The target was a protein from Burkholderiales that contains a transglycosylase SLT domain, and the sequence used may be only one domain of it. The binder was a nanobody of 118 residues. Numbering runs sequentially along each chain and follows no antibody scheme. All structures and outcomes here were computed, so they may not match real binding.

Target sequence: MTRRARSVFRAGALGAMLLLATVTSRAMCFEAAGQRYGVSPLLLRAVARQESNLNPRASHRNADGSTDIGLMQINSSWVPTLARYGVHAHDLWDPCANAMVGAWILASNFRRMGDTAMALGAYNAQDPQKRLAYARQVLRHYARLKAEEEIALGAAAPSLNPTPTPARRR

Starting nanobody: EVQLVESGGGLVQAGGSLRLSCAASGSISSRIDMRWYRQAPGKQRELVASIDILGDTDYVDSVKGRFTISRDNAENTLYLQMNSLKPEDTAVYYCWDQASLTSDEDYWGQGTQVTVSS

Here is the predicted structure of the unmutated complex.
Amino acid sequence: MTRRARSVFRAGALGAMLLLATVTSRAMCFEAAGQRYGVSPLLLRAVARQESNLNPRASHRNADGSTDIGLMQINSSWVPTLARYGVHAHDLWDPCANAMVGAWILASNFRRMGDTAMALGAYNAQDPQKRLAYARQVLRHYARLKAEEEIALGAAAPSLNPTPTPARRR
Amino acid sequence: EVQLVESGGGLVQAGGSLRLSCAASGSISSRIDMRWYRQAPGKQRELVASIDILGDTDYVDSVKGRFTISRDNAENTLYLQMNSLKPEDTAVYYCWDQASLTSDEDYWGQGTQVTVSS
Repeated sequence: MTRRARSVFRAGALGAMLLLATVTSRAMCFEAAGQRYGVSPLLLRAVARQESNLNPRASHRNADGSTDIGLMQINSSWVPTLARYGVHAHDLWDPCANAMVGAWILASNFRRMGDTAMALGAYNAQDPQKRLAYARQVLRHYARLKAEEEIALGAAAPSLNPTPTPARRR
Repeated sequence: EVQLVESGGGLVQAGGSLRLSCAASGSISSRIDMRWYRQAPGKQRELVASIDILGDTDYVDSVKGRFTISRDNAENTLYLQMNSLKPEDTAVYYCWDQASLTSDEDYWGQGTQVTVSS
């Protein structure tokens, strides 16, 4: 069953049902952001899950007076830099723009520090132990999202379906 | 695109040891999770061991204490050291790569046969 088949077949014209299916698609642009900046799209989703539970309206005020904004919790200290590229504070409430900025920051960490768990953790913290703790939390989200994706693909290609995700000690 | 090539399989007597290698055509330092699977004739493919980017490992109960997974990022190679081999370890062994920090594509190796004779 596709989402289109379930939602559209009664509006007196079959065309109206297809329009409803497209309206329920909300782009957070993880695929586009990942392709643009060379970061795994599923990793971006895992970061967004960790940062806001995929809530583009999330907001958190830090002790230094800065604010973490939106889907990927972009810190407001980035706003002067982002303004040079035409991205303003109000844009960070848009999930697609927020994901683009988050991917850019994460890609910058990878360029500076290498493609490592430490660079992933640098998204959240400066302290090395906090960086590794953060990376572990994000990678737990990644593992769950990847398993969900494989279950969906396994229904279409069972010969390629791996065994269930290994048990985590957490 | 990444290619994974297994080697080190063969015929060995029970109680013996083998070391499987999985050579990657590119860097493995960013790979989030790498695994060994095995498939015996007439059975489903099963997970044997995994190692993630943080170095955390996991094993199926039947191989704990006998098998050791490791990865060498400088050589871009995943290893499975198999000790105290038993006839029930006979299978085709496959390496698998669960994407990287920069790409979500998974890759499978071609497999290498391990045969343990009594």

The site was a largely helical surface bordered by loops, with nonpolar target residues such as Leu43, Phe110, Leu139 and Tyr142 lying among charged ones such as Asp115, Arg136 and Lys146. In the starting model, the binder's CDR1 lay against Asp115, Leu139 and Tyr142, and its CDR2 against Ala117, Arg136 and Leu139. CDR3 reached from the loop around Ser40 across to Lys146. In what follows, mutated residues are always the binder's, and the partners they touch are the target's.

The first step put phenylalanine in place of Ser30 in CDR1 and histidine in place of Ser100 in CDR3. Ser30 had rested against the target's Asp115, while Ser100 only grazed Ser40. The pair was expected to reduce affinity sharply. The nanobody could no longer be placed reliably, so there were no new contacts to read. Rings may have crowded spots that suited small serines, but neither mutation could be blamed individually. The starting design was kept.

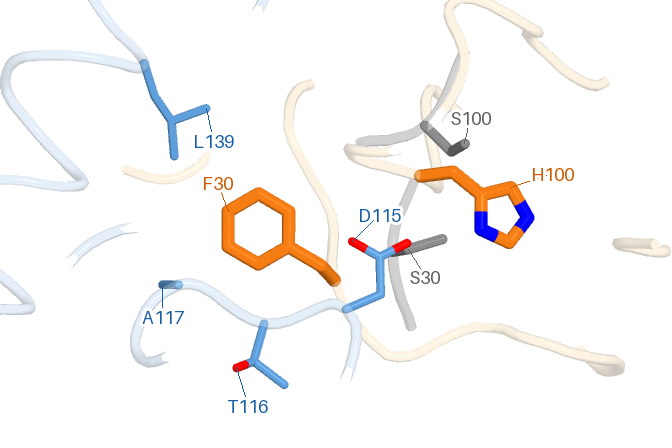
Phenylalanine in place of Ser30 and histidine in place of Ser100 near Asp115, Thr116, Ala117 and Leu139, with old side chains gray, new ones orange and target residues blue. The close-ups each come from a single predicted structure, whose polar contacts are dashed; the description keeps to bonds found in a majority of the models.

Next came leucine in place of Thr102 and glutamine in place of Asp104, both in CDR3. Thr102 had brushed the target's Gly38, Val39, Ser40 and Asp115. Asp104 had hydrogen-bonded to Ser40, Tyr142 and the backbone of Leu42, and through its own backbone to Lys146. A large reduction in affinity was expected, again with no dependable binding geometry. Disturbing the network around Asp104 was a plausible cause, since glutamine is longer and uncharged, although the leucine may have contributed.

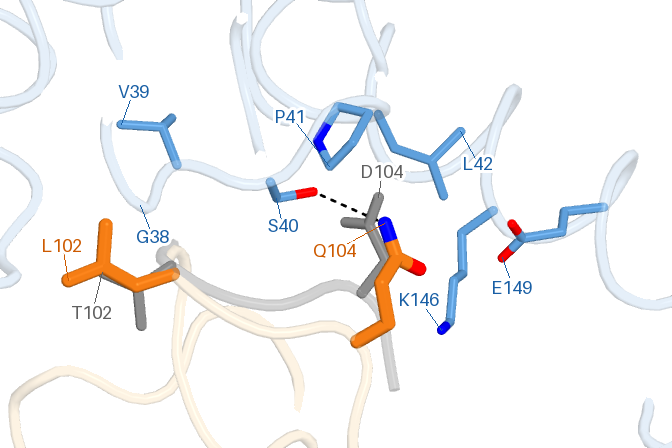
Leucine in place of Thr102 and glutamine in place of Asp104, shown with the target's Gly38 to Leu42 and Lys146.

Valine in place of Ser100 was then combined with phenylalanine in place of Leu101. Leu101 had shared a backbone hydrogen bond with the target's Ser40 and leaned its side chain on Leu43, Phe110, Asp115 and Thr116, whereas Ser100 made only a glancing contact. This step was expected to reduce affinity greatly, and the model settled on no trustworthy complex. Branched valine might have strained the loop, but the two mutations could not be separated.

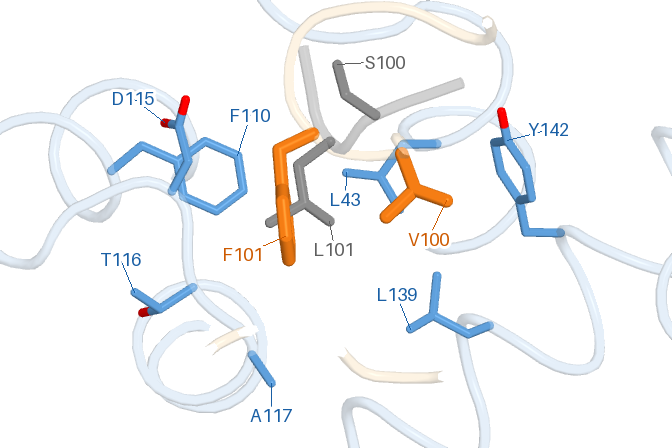
Valine in place of Ser100 and phenylalanine in place of Leu101, near Leu43, Phe110, Asp115 and Thr116.

Isoleucine in place of Asp104 was tested alone, at the residue bonded to the target's Ser40, Leu42, Tyr142 and Lys146. Affinity was expected to fall steeply, and the binder's position was once more uncertain. An isoleucine side chain cannot accept hydrogen bonds, so the result suggested that the polar contacts of this aspartate helped anchor CDR3. The starting design remained the best design so far.

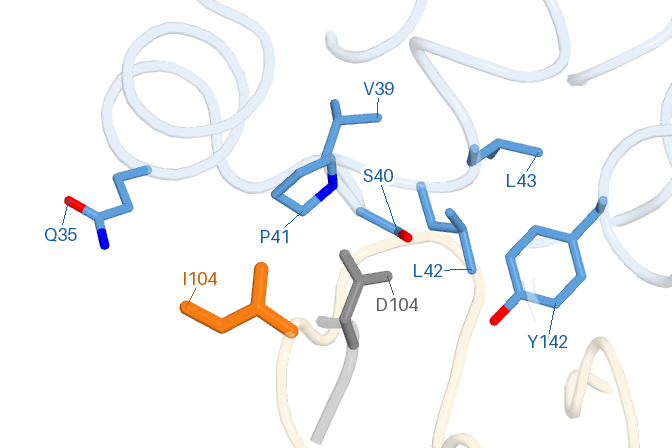
Isoleucine in place of Asp104, beside Ser40, Leu42, Leu43 and Tyr142.

The following step placed histidine in place of Thr102, which had made only faint contact with the target's Gly38 to Ser40 and Asp115. This mutation was expected to enhance affinity greatly. His102 hydrogen-bonded to Asp115 and to the backbone of Gly38, and it lay against Phe110. The nanobody shifted, and Leu101 lost touch with Thr116. An imidazole ring offers both a flat face and polar nitrogens, which probably suited a spot where an aromatic side chain sits beside hydrogen-bond acceptors. The His102 variant became the best design so far.

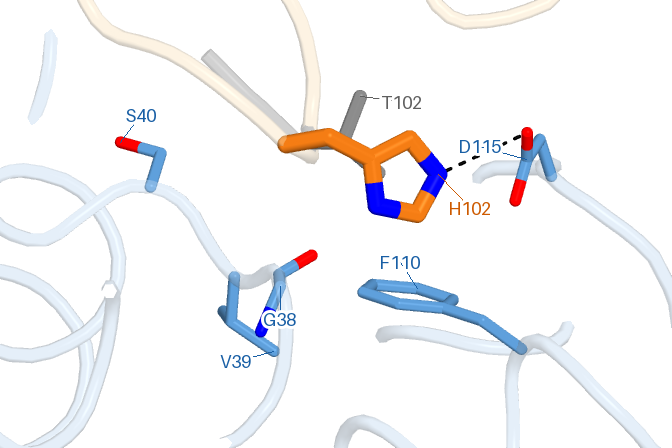
Histidine in place of Thr102, with Gly38, Ser40, Phe110 and Asp115.

On that background, CDR3 received tyrosine in place of Gln98 and phenylalanine in place of Asp106. Gln98 had touched the target's Tyr142 and Lys146, and Asp106 had sat near the like-charged Glu150. Together they were expected to reduce affinity. Tyr98 met Lys146 and hydrogen-bonded to Glu150, and in the shifted complex the binder's Ala99 reached Tyr142. Phe106 found no lasting partner. Leaving that ring without one may have cost more than relieving the charge repulsion gained, and the pair was dropped.

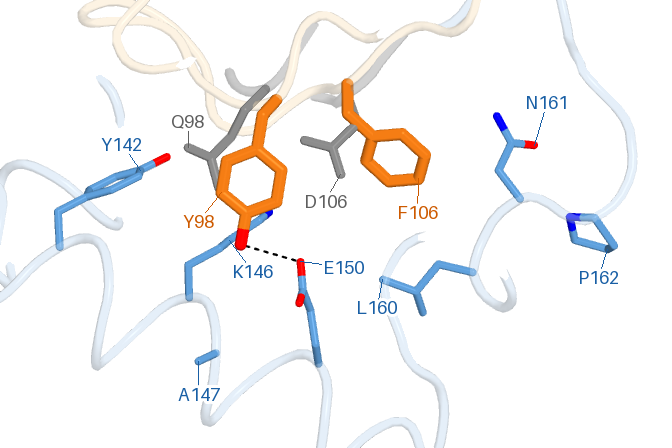
Tyrosine in place of Gln98 and phenylalanine in place of Asp106, near Tyr142, Lys146 and Glu150.

Glycine in place of Ser100 and valine in place of Ser103 altered CDR3 serines that had only skimmed the target's Ser40. The expectation was reduced affinity. Both new residues remained marginal to the interface, while the binder moved and His102 gained a backbone hydrogen bond to Ser40. The contacts did not explain the loss, though a change in the loop's preferred shape was possible. Both serines stayed.

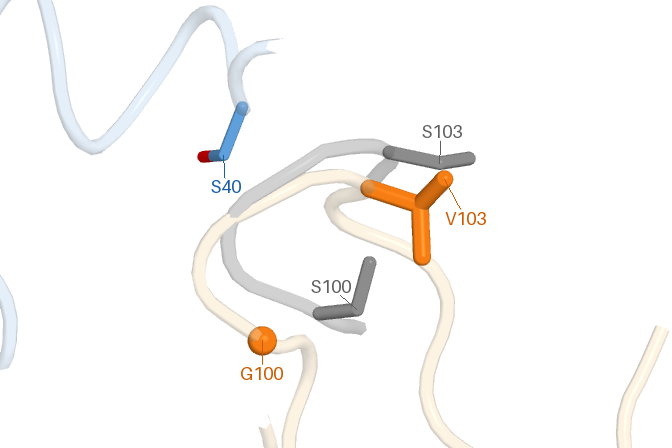
Glycine in place of Ser100 and valine in place of Ser103, next to Ser40.

Another step paired leucine in place of Asp33, in CDR1, with phenylalanine in place of Leu101. Asp33 had no stable partner, and Leu101 lay against the target's Leu43, Phe110 and Asp115. This combination was expected to enhance affinity. Leu33 settled onto Tyr142 and Ala143, while Phe101 kept the leucine's contacts, including the backbone bond to Ser40, and added Thr116.

The nanobody also moved. Its Arg35 formed a salt bridge with the target's Glu150, its Tyr37 hydrogen-bonded to the same glutamate, and its Leu54 reached Ala135. In exchange, Ile32 left Leu139, Gln98 left Lys146, and Asp104 lost its bond to Tyr142. Better coverage of nonpolar surface probably helped, but neither mutation could take the credit alone. Phe101 was evidently acceptable here, with His102 present and Ser100 intact, despite its earlier showing beside valine. Leu33 and Phe101 joined His102 in the best design so far.

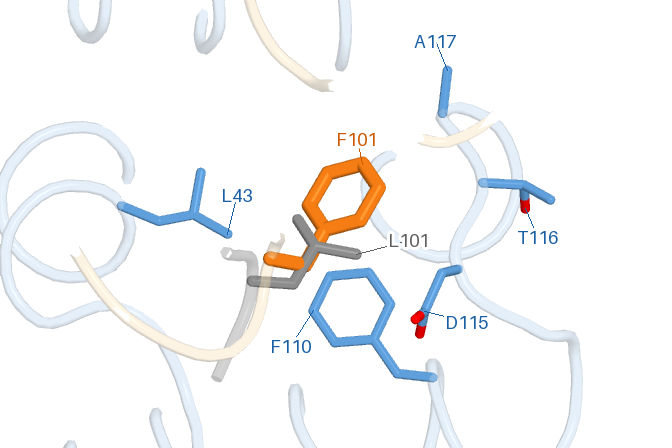
Phenylalanine in place of Leu101, among Leu43, Phe110, Asp115 and Thr116.

Leucine in place of His102 was then tried with serine in place of Asp106. The histidine had bonded to the target's Gly38 and Asp115, and the aspartate in this design formed a salt bridge with Lys146. Affinity was expected to be reduced. Leu102 still touched Phe110 and made a backbone bond with Ser40, but Ser106 hardly reached the lysine. Phe101 gained contact with Ala117 and Leu120 and a backbone bond to Asp115. Those gains apparently did not repay the lost polar interactions, and the mutations were set aside.

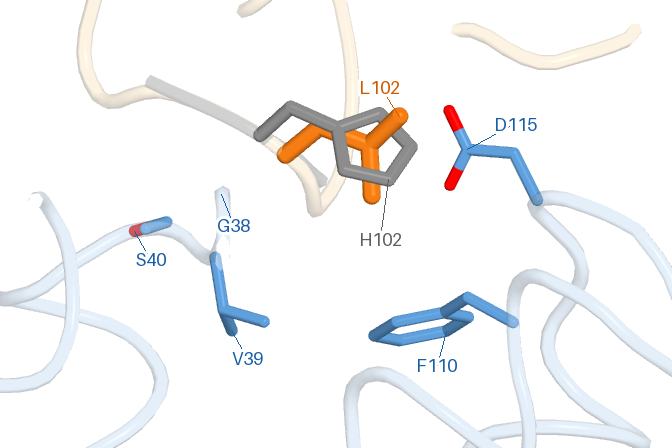
Leucine in place of His102, with Gly38, Ser40, Phe110 and Asp115.

The next step introduced leucine in place of Asp56, in CDR2, and arginine in place of Ser100. Asp56 had formed a salt bridge with the target's Arg136, and Ser100 was still just within reach of Ser40. The two were expected to reduce affinity by a wide margin. Leu56 lay against Arg140 instead, and Arg100 scarcely touched Ser40 and Tyr142. Elsewhere, the binder's Ile32 gained Leu43 and Leu139 and its Arg35 gained Lys146, while Gln98 lost Tyr142. The broken salt bridge was a likely contributor, and the bulky arginine may have added to the cost.

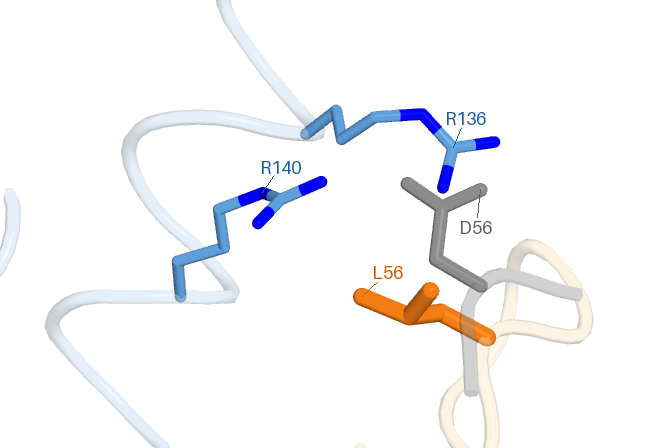
Leucine in place of Asp56, near Arg136 and Arg140.

Glycine in place of Asp56, on its own, removed the side chain that had paired with the target's Arg136. This was expected to reduce affinity. Gly56 held no consistent contact, and although the complex rearranged to bring the binder's Asp52 against Leu139, that apparently did not compensate. The result supported a role for the salt bridge, with added backbone flexibility as another possible cost.

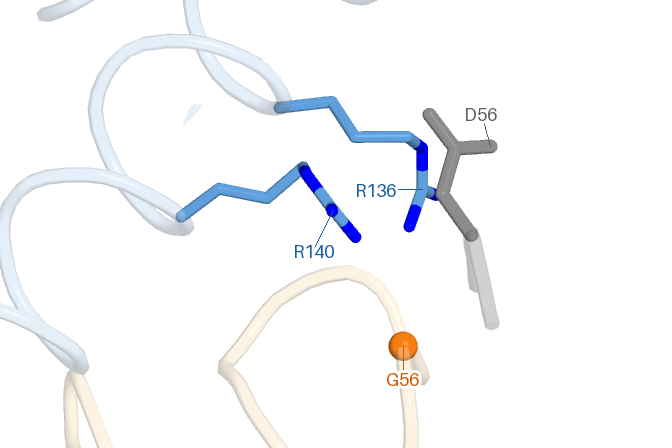
Glycine in place of Asp56, shown with Arg136 and Arg140.

In CDR1, tyrosine in place of Ser30 changed a residue that now only brushed the target's Asp115. Lower affinity was expected for this variant. Tyr30 did lie against Asp115, and after a shift the binder's Arg35 touched Lys146 and its Asp104 touched Pro41. These added contacts left the decline unexplained. As with the earlier phenylalanine, a large ring may have fitted poorly here, and Ser30 was retained.

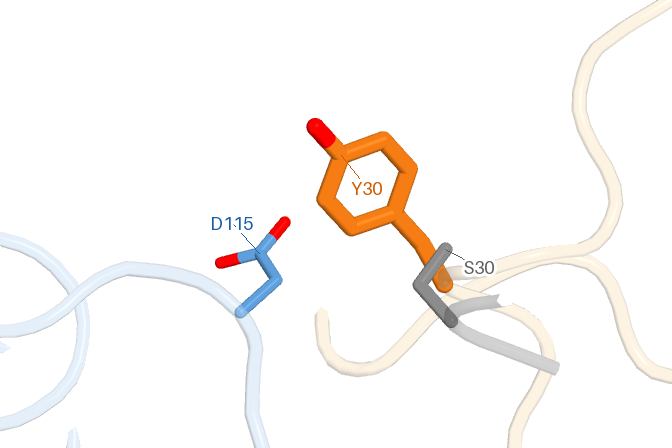
Tyrosine in place of Ser30, beside Asp115.

Glutamine in place of Asp56 and glutamate in place of Ser100 revisited the salt bridge to the target's Arg136 and the light contact with Ser40. The step was expected to reduce affinity. Gln56 touched Arg136 and Arg140 and bonded to the backbone of Arg136, while Glu100 came close to the like-charged Asp115. The binder shifted, its Asp52 meeting Leu139 and its Asp58 forming a salt bridge with Arg140. Losing the original charge pair and adding a repulsion could both have mattered, so neither mutation was carried forward.

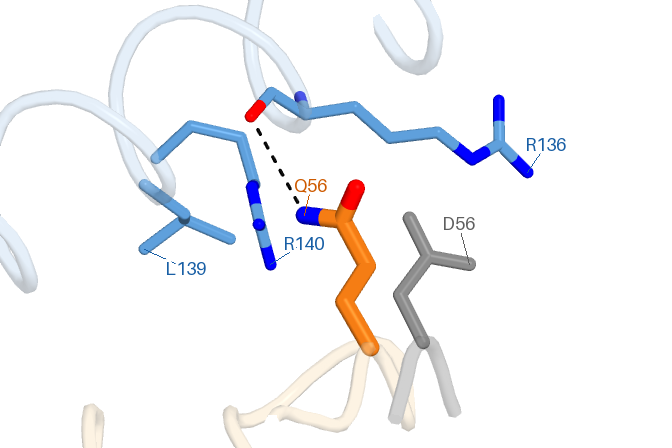
Glutamine in place of Asp56, with Arg136, Leu139 and Arg140.

Leucine in place of His102 was also tested singly, replacing the ring that touched the target's Phe110 and bonded to Gly38 and Asp115. A large drop in affinity was expected. Leu102 kept only the contact with Phe110, which suggested that the histidine's hydrogen bonds mattered and that nonpolar bulk was not enough. The loss had been milder when Ser106 accompanied the leucine, perhaps because of the extra contacts Phe101 made in that variant.

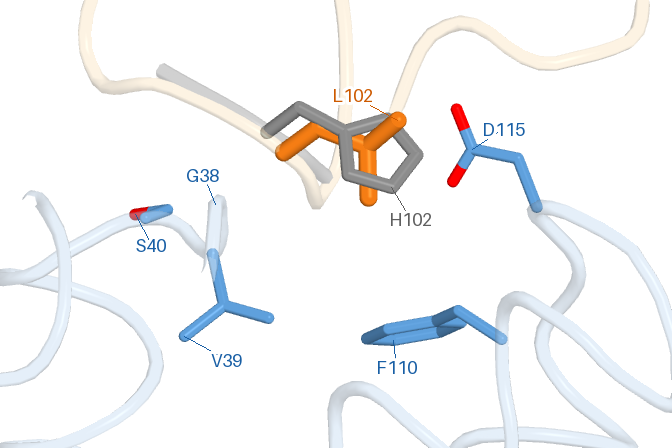
Leucine in place of His102, facing Gly38, Ser40, Phe110 and Asp115.

In CDR2, glutamine in place of Leu54 changed a side chain that lay across the target's Ala117, Ala135, Arg136 and Leu139. It was expected to reduce affinity. Gln54 kept Ala117 and Arg136 but lost Ala135 and Leu139. A polar amide probably suited this mostly hydrophobic patch less well, and the best design so far was unchanged.

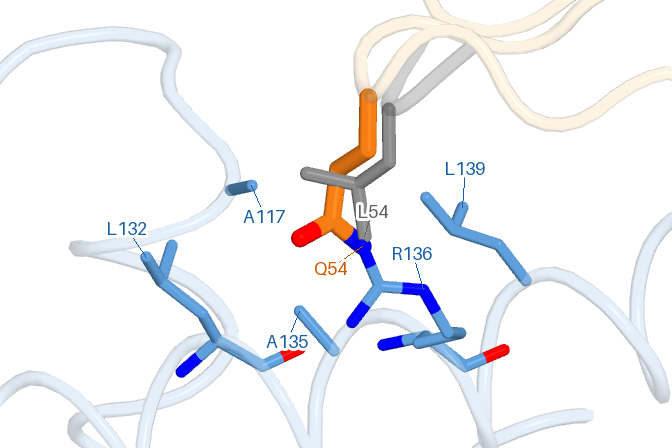
Glutamine in place of Leu54, near Ala117, Ala135, Arg136 and Leu139.

Arginine in place of Leu33 came together with glycine in place of Ile53. Leu33 had rested on the target's Tyr142 and Ala143, and Ile53 in CDR2 had lightly touched Asp115, Ala117 and Leu139. Affinity was expected to be greatly reduced. Arg33 merely grazed Ala143, and Gly53 did the same with Leu139. As the nanobody moved, its Arg35 and Tyr37 both lost Glu150, and Asp56 made less contact with Arg136. Its Ser29 gained a bond to the backbone of Asp115, Ile32 regained Leu139, and Asp104 regained Tyr142. Giving up nonpolar side chains and the hold on Glu150 probably outweighed these gains, though the blame could not be divided between the mutations.

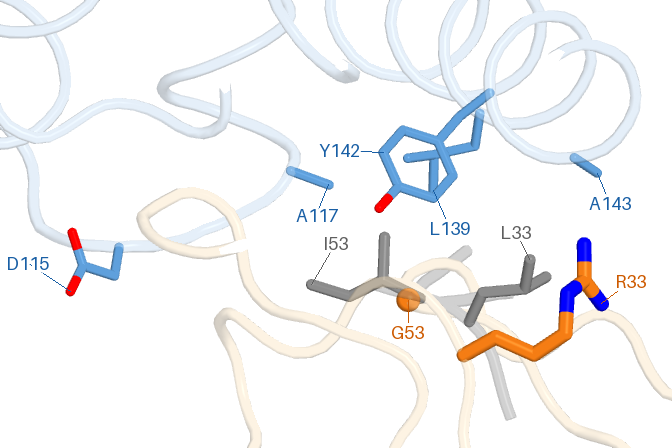
Arginine in place of Leu33 and glycine in place of Ile53, with Ala117, Leu139, Tyr142 and Ala143.

Isoleucine in place of Leu54 was combined with serine in place of Gln98. Leu54 had covered the target's Ala117, Ala135, Arg136 and Leu139, while Gln98 had touched and hydrogen-bonded to Tyr142. The pair was expected to enhance affinity. Ile54 kept all the leucine's partners and also reached Leu132, whereas Ser98 was left at the fringe of Tyr142. The complex shifted, and Asp104 made a backbone hydrogen bond to Lys146. A closer fit in the hydrophobic patch was a plausible reason, although the smaller serine may have allowed the move. Both mutations were kept.

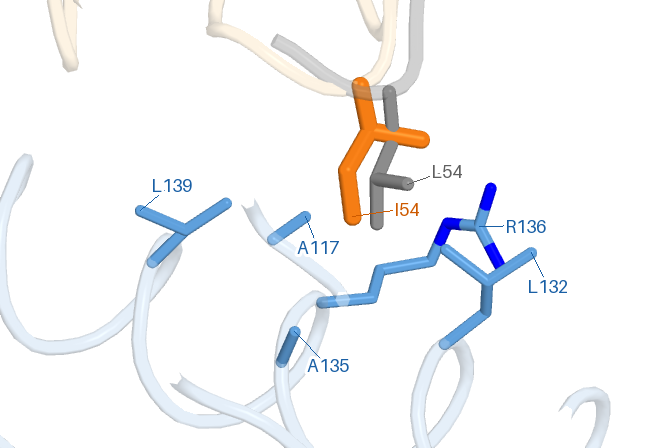
Isoleucine in place of Leu54, against Ala117, Leu132, Ala135, Arg136 and Leu139.

That design was the best overall, carrying Leu33, Ile54, Ser98, Phe101 and His102. Its interface was predicted with confidence, and it was expected to have much higher affinity than the starting nanobody.

Final nanobody: EVQLVESGGGLVQAGGSLRLSCAASGSISSRILMRWYRQAPGKQRELVASIDIIGDTDYVDSVKGRFTISRDNAENTLYLQMNSLKPEDTAVYYCWDSASFHSDEDYWGQGTQVTVSS

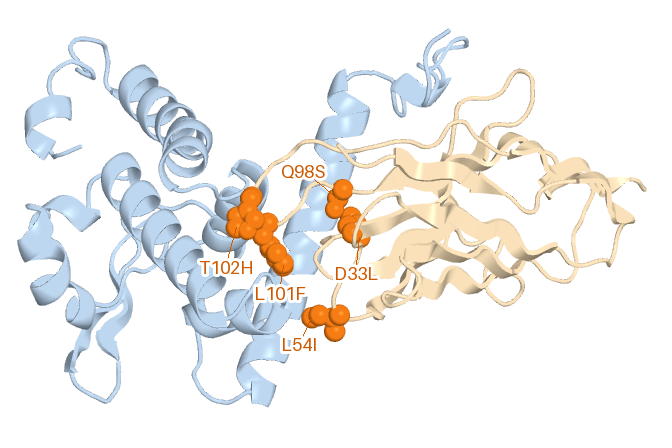
The whole final complex, with the target pale blue, the binder pale orange and the side chains that differ from the start as orange spheres.

The predictions favored a binder anchored through CDR3. Histidine at position 102 had the clearest support, bonding to the target's Gly38 and Asp115 while lying against Phe110, and aspartate at 104 held Ser40 and the Leu42 backbone. Nonpolar side chains were favored at 54, on the patch around Ala117, Leu132 and Leu139, at 33 over Tyr142 and Ala143, and at 101 against Leu43 and Phe110, although the residues adopted at these positions were tested only in pairs. At the edges, the favored design matched the binder's Asp56 with Arg136, its Arg35 and Tyr37 with Glu150, and its Asp106 with Lys146.

The predictions argued against purely nonpolar side chains at 102 or 104, a polar amide at 54, loss of the aspartate at 56, and large rings at 30. Serine also seemed safest at 100, since every variant that replaced it fared worse, though always alongside another mutation. Added contacts did not by themselves raise predicted affinity, and the better designs matched each side chain's size and polarity to the surface it faced.